# Swapping residues in a minibinder against cyclopropane-fatty-acyl-phospholipid synthase

The target is cyclopropane-fatty-acyl-phospholipid synthase from Clostridiaceae.

Target sequence: MDKMKDFFNNLAEDWDNHSKGDPEKMERIFKTAELKDNSKILDIACGTGVLEEFLLKHNPHSILAVDLSEKMIEKAKSKYKDPKITFLCENVFNLKNEKFDFIIVYNAFPHFLEPQKFIEHISTLLNENGQFVICHGMGRKHLNDHHKRTANEISLGLKPASEVAELISSHFNIKSVIEEEHIYIVYGTKK

Starting binder sequence: MSELNVELRFYPDEDRVSALLEIDGRYFIFEASKEEYGGSEEGAIRSLFRKALRMVRIQERQKQ

Here is the predicted structure of the unmutated complex.
Amino acid sequence: MDKMKDFFNNLAEDWDNHSKGDPEKMERIFKTAELKDNSKILDIACGTGVLEEFLLKHNPHSILAVDLSEKMIEKAKSKYKDPKITFLCENVFNLKNEKFDFIIVYNAFPHFLEPQKFIEHISTLLNENGQFVICHGMGRKHLNDHHKRTANEISLGLKPASEVAELISSHFNIKSVIEEEHIYIVYGTKK
Amino acid sequence: MSELNVELRFYPDEDRVSALLEIDGRYFIFEASKEEYGGSEEGAIRSLFRKALRMVRIQERQKQ
């Protein structure tokens, strides 16, 4: 039961805004991932659009935000009216011959049950030197403890960031890896 | 054979250990809870060292 106490304490965080997105965490993620002005951005598994208000601050060329859930996309569209953002209810594997400069997966990587196929597909969606970042707003231990308590069997669990970096290194040059109690980042550029 | 300039620093604290790994000007940061290793600082450090070695191997492959 001590682990449950730790789980709730970390989830409740003193400045707790993790579900809406913590501005300091978002800026650390974008800085680590070297997000550039005028980027054509793909937000994979965007949910209700947690990232979009923060991505807009970096003067994107465009943002395509995709999610499998129609309900999530409907909610995201109701929150954002910026013409730079397109929300699409779609399977990311149906995106073909499109090229992006920056692709981000936030709080969603463990739900891709065929990670090697996913990484191969992401590589096809990136321009030369395109940027790919896998990140989470909480650490691996906290996320995996949550999944165990909820008995969520549709998730692979979040692997150590060093192992995910090794997995993607077949298609990406690894530029940074950060795994701390409250943040998880794997960042690389297309080979 | 190309060389990698590698620096690994450990920062023990009361309940965790942090590791800062620098390879050719790039930074990799890992933390390990001592609780996960029975309160063992050594166990936490060994875990971080394994993660650091993985990064070194990845960076070595990326150079050649």

Every structure and every effect on binding described here is a computed prediction, not a measurement.

## The binder's helix and third strand

What does M55A, in the binder's helix, do to the starting design, our first baseline? The mutant comes out behind in the prediction. Methionine rests against the target's S162 and A165, in a helix, and V177, in a strand. Alanine is probably too short to span that surface. The mutant cannot be placed reliably on the target, so its own contacts are unknown.

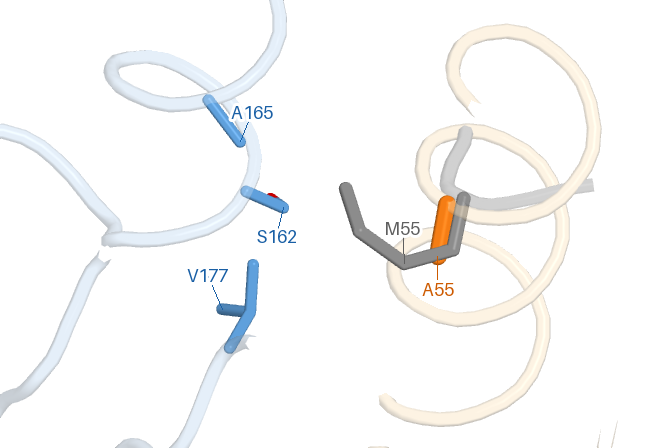
M55A overlaid on the earlier pose, with the old side chain gray, the new one orange and target residues S162, A165 and V177 blue. Each close-up shows one of several predicted models, with close polar atoms joined by dashes; a bond that most other predictions lack is treated as absent in the text.

How does the binder respond to F30A, in its third strand? It is predicted to bind more weakly. The phenylalanine lies against target V177, a nonpolar contact that alanine's methyl group is unlikely to maintain. No dependable pose emerges, and the ring may also support the binder's own fold.

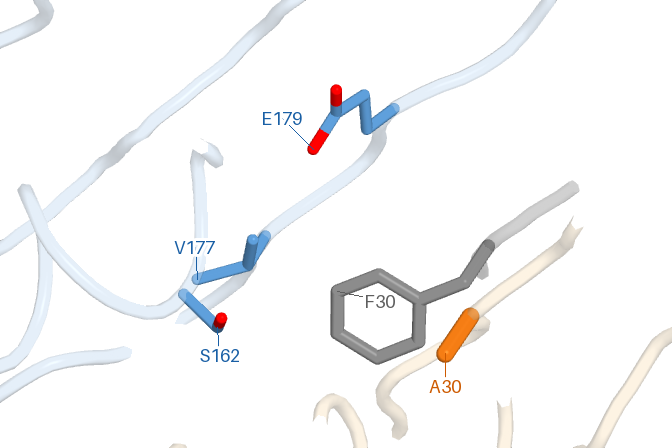
F30A overlaid on the earlier pose, near target S162, V177 and E179.

What follows from M55G in the helix? The modelled interface deteriorates, and the binder's position becomes uncertain. Glycine leaves no side chain to meet target S162, A165 and V177. It also tends to destabilize helices, though the lost packing alone could account for both this result and alanine's.

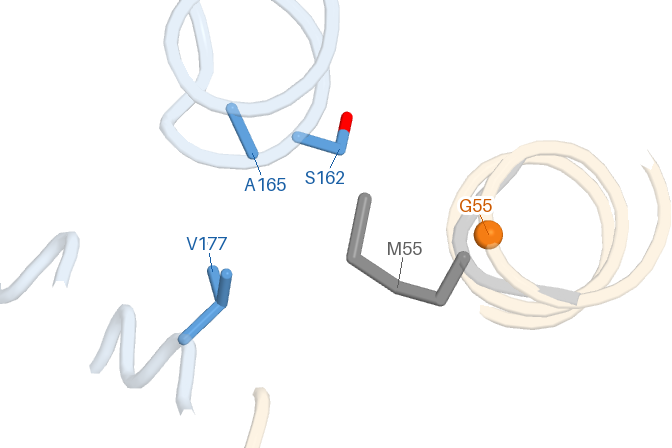
M55G overlaid on the earlier pose, beside target S162, A165 and V177.

How does F30L compare with the baseline? It is a predicted loss, again without a trustworthy pose. Leucine is hydrophobic, but smaller than phenylalanine and branched where the ring is flat. Taken with alanine, it suggests that the spot beside target V177 needs the ring's size or shape as well as nonpolar character.

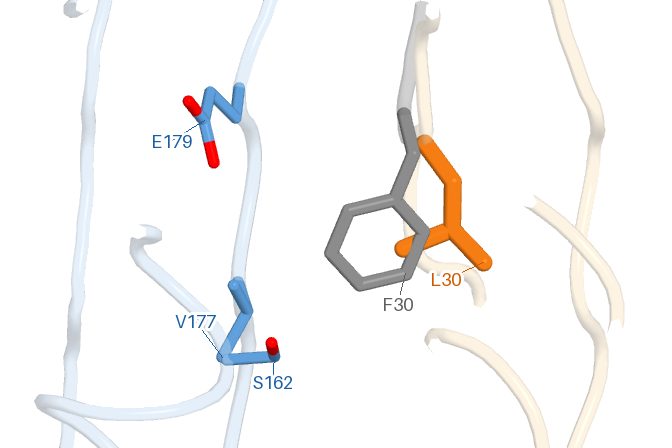
F30L overlaid on the earlier pose, near target S162, V177 and E179.

What is the effect of Q59D, further along the helix? Predicted binding is essentially unchanged, and the swap is not kept. Glutamine hydrogen-bonds to the backbone of target I174, whereas aspartate makes no lasting contact. Elsewhere, binder R26 no longer sits close to the similarly charged target K175. Either the hydrogen bond matters little or the two changes offset each other.

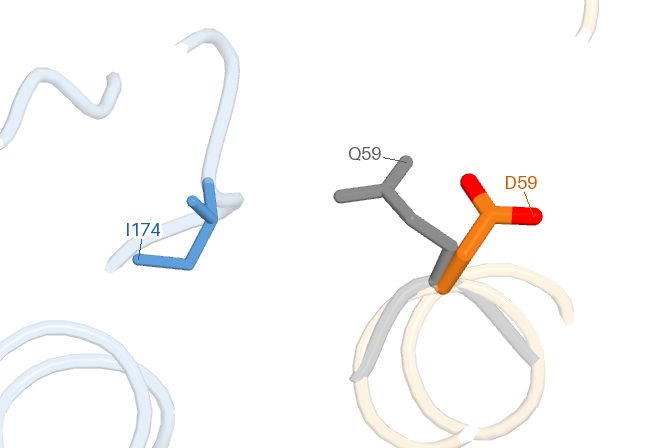
Q59D beside target I174.

## The strand pairing and the helix beside it

Where does E31N, in the third strand, leave the binder? Predicted binding is reduced. The glutamate pairs its backbone with target E179, touches E180 and hydrogen-bonds to the backbone of E181, while holding its negative charge near those last two acids. Asparagine removes that charge, yet yields no reliable pose. Its modest liking for strands might disturb the pairing, but the contacts cannot confirm this.

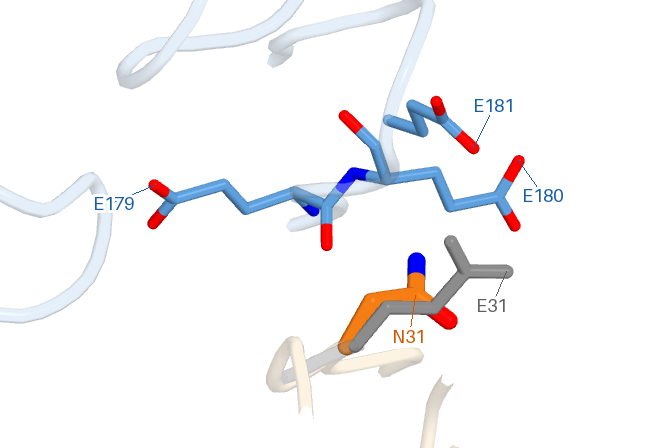
E31N overlaid on the earlier pose, alongside target E179, E180 and E181.

What happens with F28Y, on the same strand? This mutant falls behind in the prediction and has no well-defined placement. Phenylalanine lies across target K175, S176 and V177. Tyrosine adds only a hydroxyl, so the likely trouble is a lack of room or of a hydrogen-bonding partner at the ring's tip.

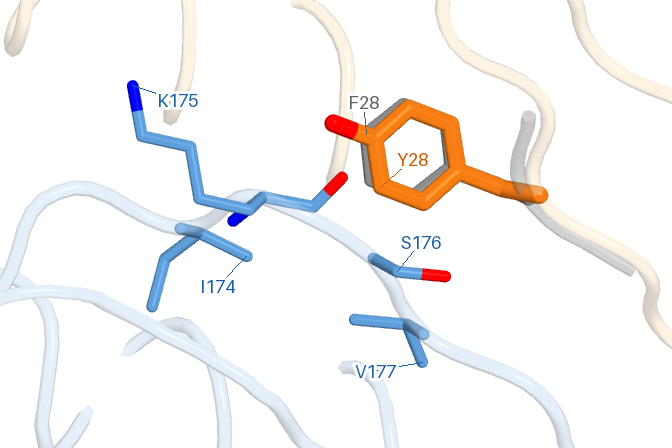
F28Y overlaid on the earlier pose, next to target I174, K175, S176 and V177.

How does the neighboring swap I29P fare? The binder is predicted to bind more weakly, with its docking left in doubt. Isoleucine forms backbone hydrogen bonds with target V177 and E179, joining the two proteins' strands, while its side chain meets I178 and E180. Proline has no backbone NH to donate and fits poorly within a strand, so it probably breaks this pairing.

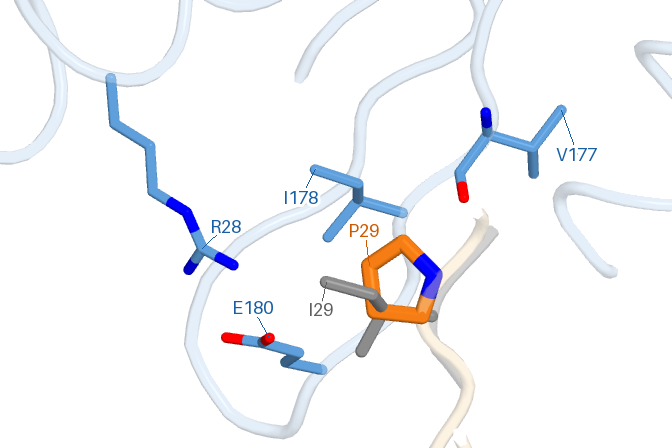
I29P overlaid on the earlier pose, near target R28, V177, I178 and E180.

Back in the helix, what does M55N bring? The result is a predicted loss with no credible pose. Asparagine is larger than alanine or glycine, but still shorter than methionine, and polar. Its amide seems a poor match for the largely nonpolar patch made by target S162, A165 and V177.

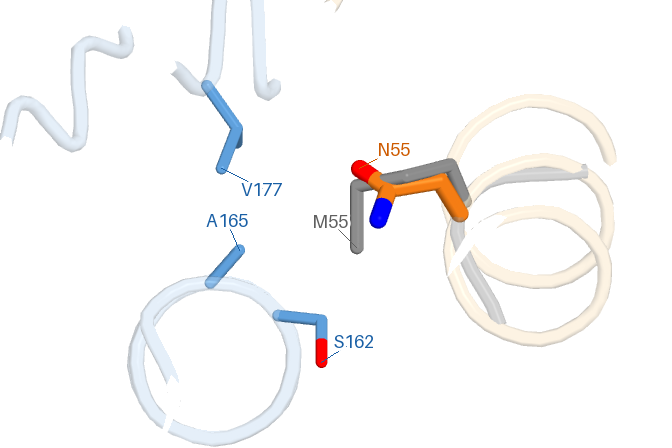
M55N overlaid on the earlier pose, beside target S162, A165 and V177.

What does E31S do on the third strand? The mutant comes out ahead in the prediction and becomes the baseline. Serine retains the backbone pairing with target E179 and the contact with E180. It gives up the hydrogen bond to E181, but also sheds the negative charge near E180 and E181.

Elsewhere, binder R16 settles against target E181, binder R26 is no longer close in charge contact with target K175, and binder R54 loses its hydrogen bond to target S162. Relief of repulsion plausibly helps, but asparagine is neutral too, so serine's small size or better fit in a strand probably matters as well.

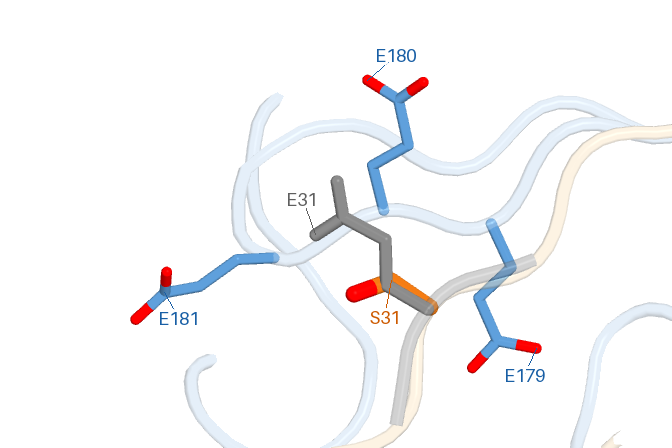
E31S alongside target E179, E180 and E181.

With S31 in place, what comes of M55D in the helix? It brings a large predicted loss, and the binder cannot be positioned with any certainty. Aspartate would put a short, charged group where methionine covers target S162, A165 and V177. Burying a charge is costly, which may add to the loss of nonpolar reach common to all the replacements here.

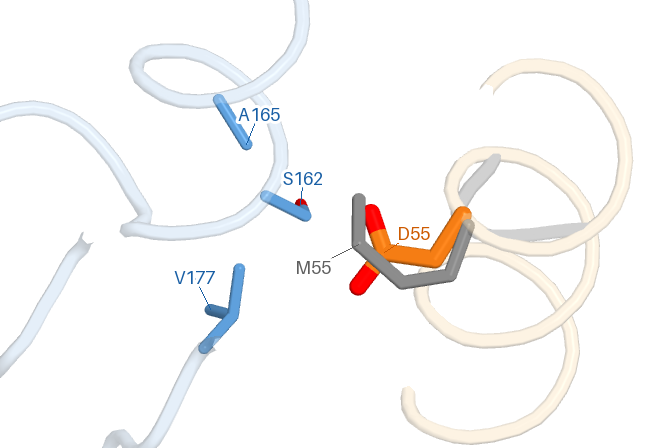
M55D overlaid on the earlier pose, beside target S162, A165 and V177.

How does Y27T, early in the third strand, affect the complex? The modelled interface improves greatly, and this swap joins E31S in the baseline. Tyrosine and threonine both hydrogen-bond through their backbone to target S176, and the only contact change is that binder S31 stops touching target E180. The contacts therefore do not explain the gain. Threonine favors strands and may steady this one, but that is conjecture.

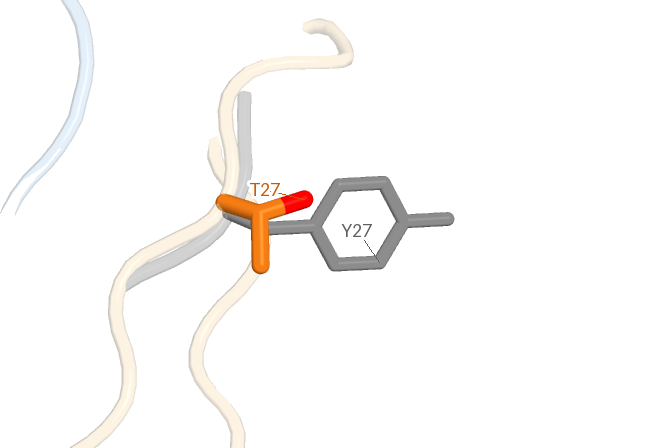
Y27T, with no target residue near enough to be drawn.

## The rim of the interface and beyond

What is the outcome of S18R, in the binder's second strand? Predicted binding is reduced. Serine has no persistent contact with the target, while the long arginine brings a positive charge near target R28. Binder M55 also loses touch with target A165. Repulsion, together with looser helix packing, is a reasonable explanation.

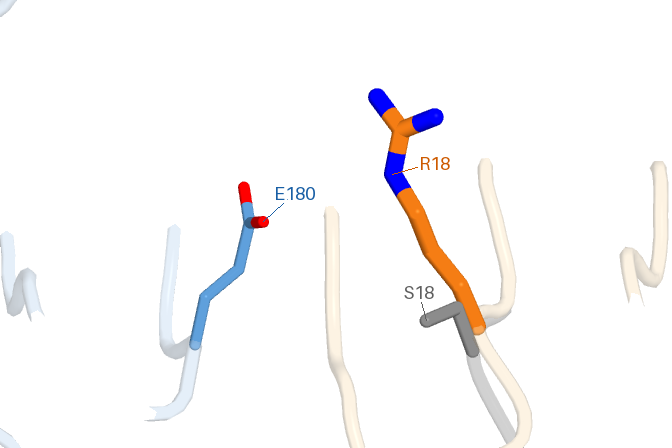
S18R near target E180.

What about F10Y, in the first strand? The mutant is predicted to bind more weakly. Neither ring makes steady contact with the target, and the only change at the interface is that binder R16 no longer rests on target E181, though their salt bridge remains. The hydroxyl may act indirectly through the binder's fold, but the contacts leave the cause open.

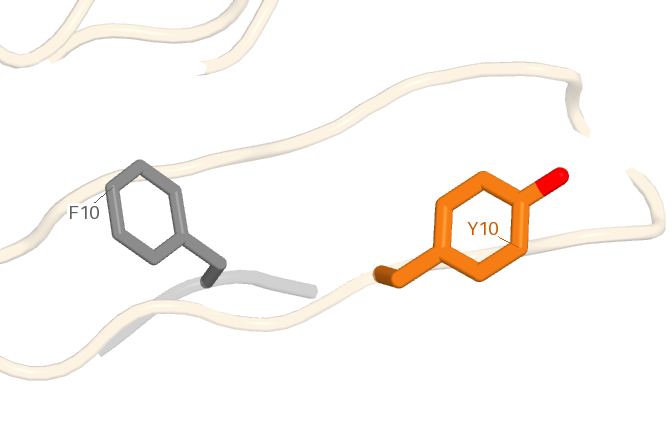
F10Y with the old binder overlaid on the new pose and no target residue near enough to be drawn.

How does R16V, in the second strand, turn out? Predicted binding stays about level, so the baseline keeps its arginine. That side chain lies against target E181 and forms a salt bridge with it, whereas valine only grazes E181. The ion pair seems dispensable, as exposed ones often are. This also makes the lost R16 packing an unlikely explanation for F10Y.

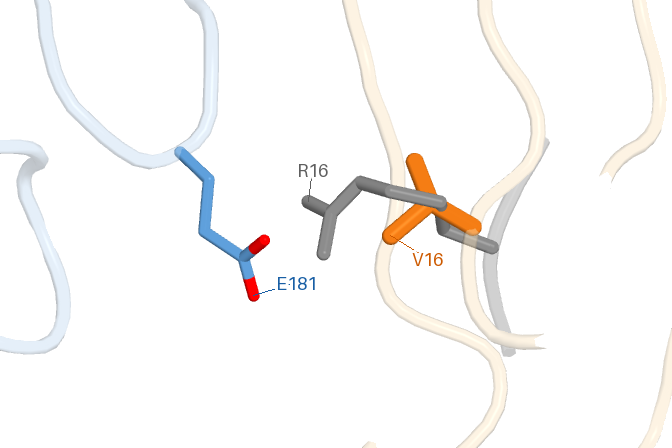
R16V beside target E181.

What does R26N change at the start of the third strand? It gives a predicted gain and is carried forward with Y27T and E31S. Like arginine, asparagine leans on target K175. Binder T27 now adds a backbone hydrogen bond with target V177, and binder S31 regains contact with target E180.

The shorter, neutral side chain may let the strands pair more fully. Removing a positive charge near a lysine could help too, although that close approach of charges was already absent from the baseline.

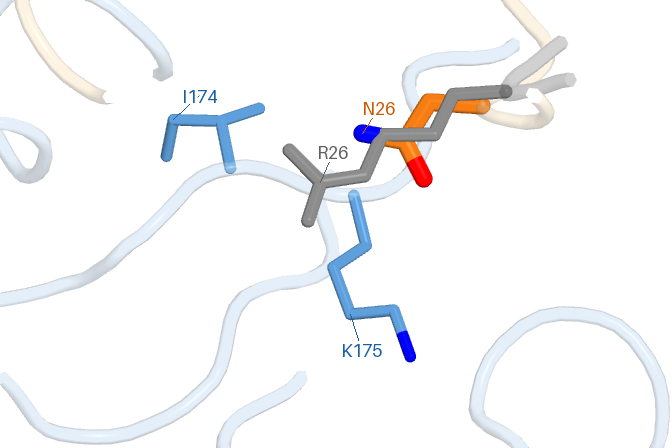
R26N near target I174 and K175.

What does S2N do in the binder's N-terminal loop? The prediction shows no real change, and the swap is left out. Neither serine nor asparagine engages the target steadily, so exchanging one small polar residue for another here has little to act on.

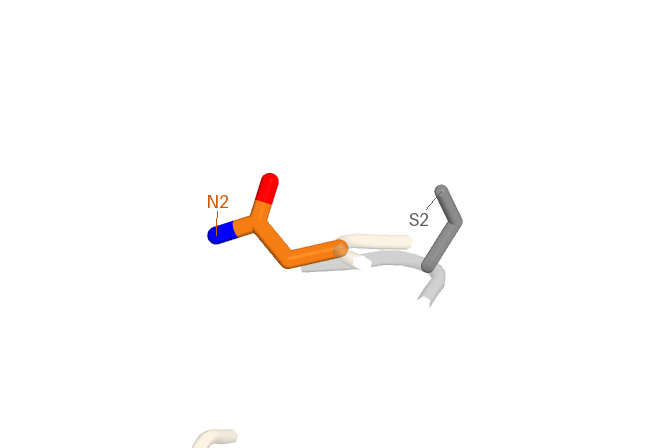
S2N, with no target residue near enough to be drawn.

## What the target wants from a binder

The best design is R26N/Y27T/E31S. It comes out far ahead of the starting binder in the prediction, with a confidently modelled interface.

Final binder sequence: MSELNVELRFYPDEDRVSALLEIDGNTFIFSASKEEYGGSEEGAIRSLFRKALRMVRIQERQKQ

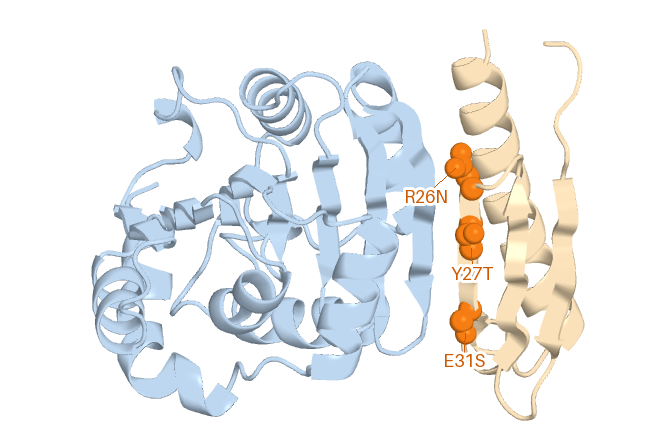
The final complex, with the target pale blue, the binder pale orange and the side chains that differ from the start as orange spheres.

The predictions favor a binder strand that pairs with the target's S176 to E179 through the backbones of binder T27, I29 and S31. They prefer threonine to tyrosine at 27, asparagine to arginine at 26 beside target K175, and serine to glutamate or asparagine at 31 beside the target's acidic E179 to E181. Proline at 29 is to be avoided.

They also favor nonpolar cover around target V177, supplied by binder F28, F30 and M55. Position 28 does better without a hydroxyl, and position 30 with its full aromatic ring. Position 55 appears to need a long hydrophobic side chain, with small or polar ones disfavored and aspartate especially so.

Along the binder's helix, I58 meets target A165, E166 and I174, R54 and R61 form salt bridges with target E166, and Q62 hydrogen-bonds to the backbone of target I174. No mutant tests these positions, so their importance is unknown. Binder positions 2, 16 and 59 tolerate the swaps tried. The predictions discourage tyrosine at binder position 10 and arginine at 18, where its charge approaches the target's R28.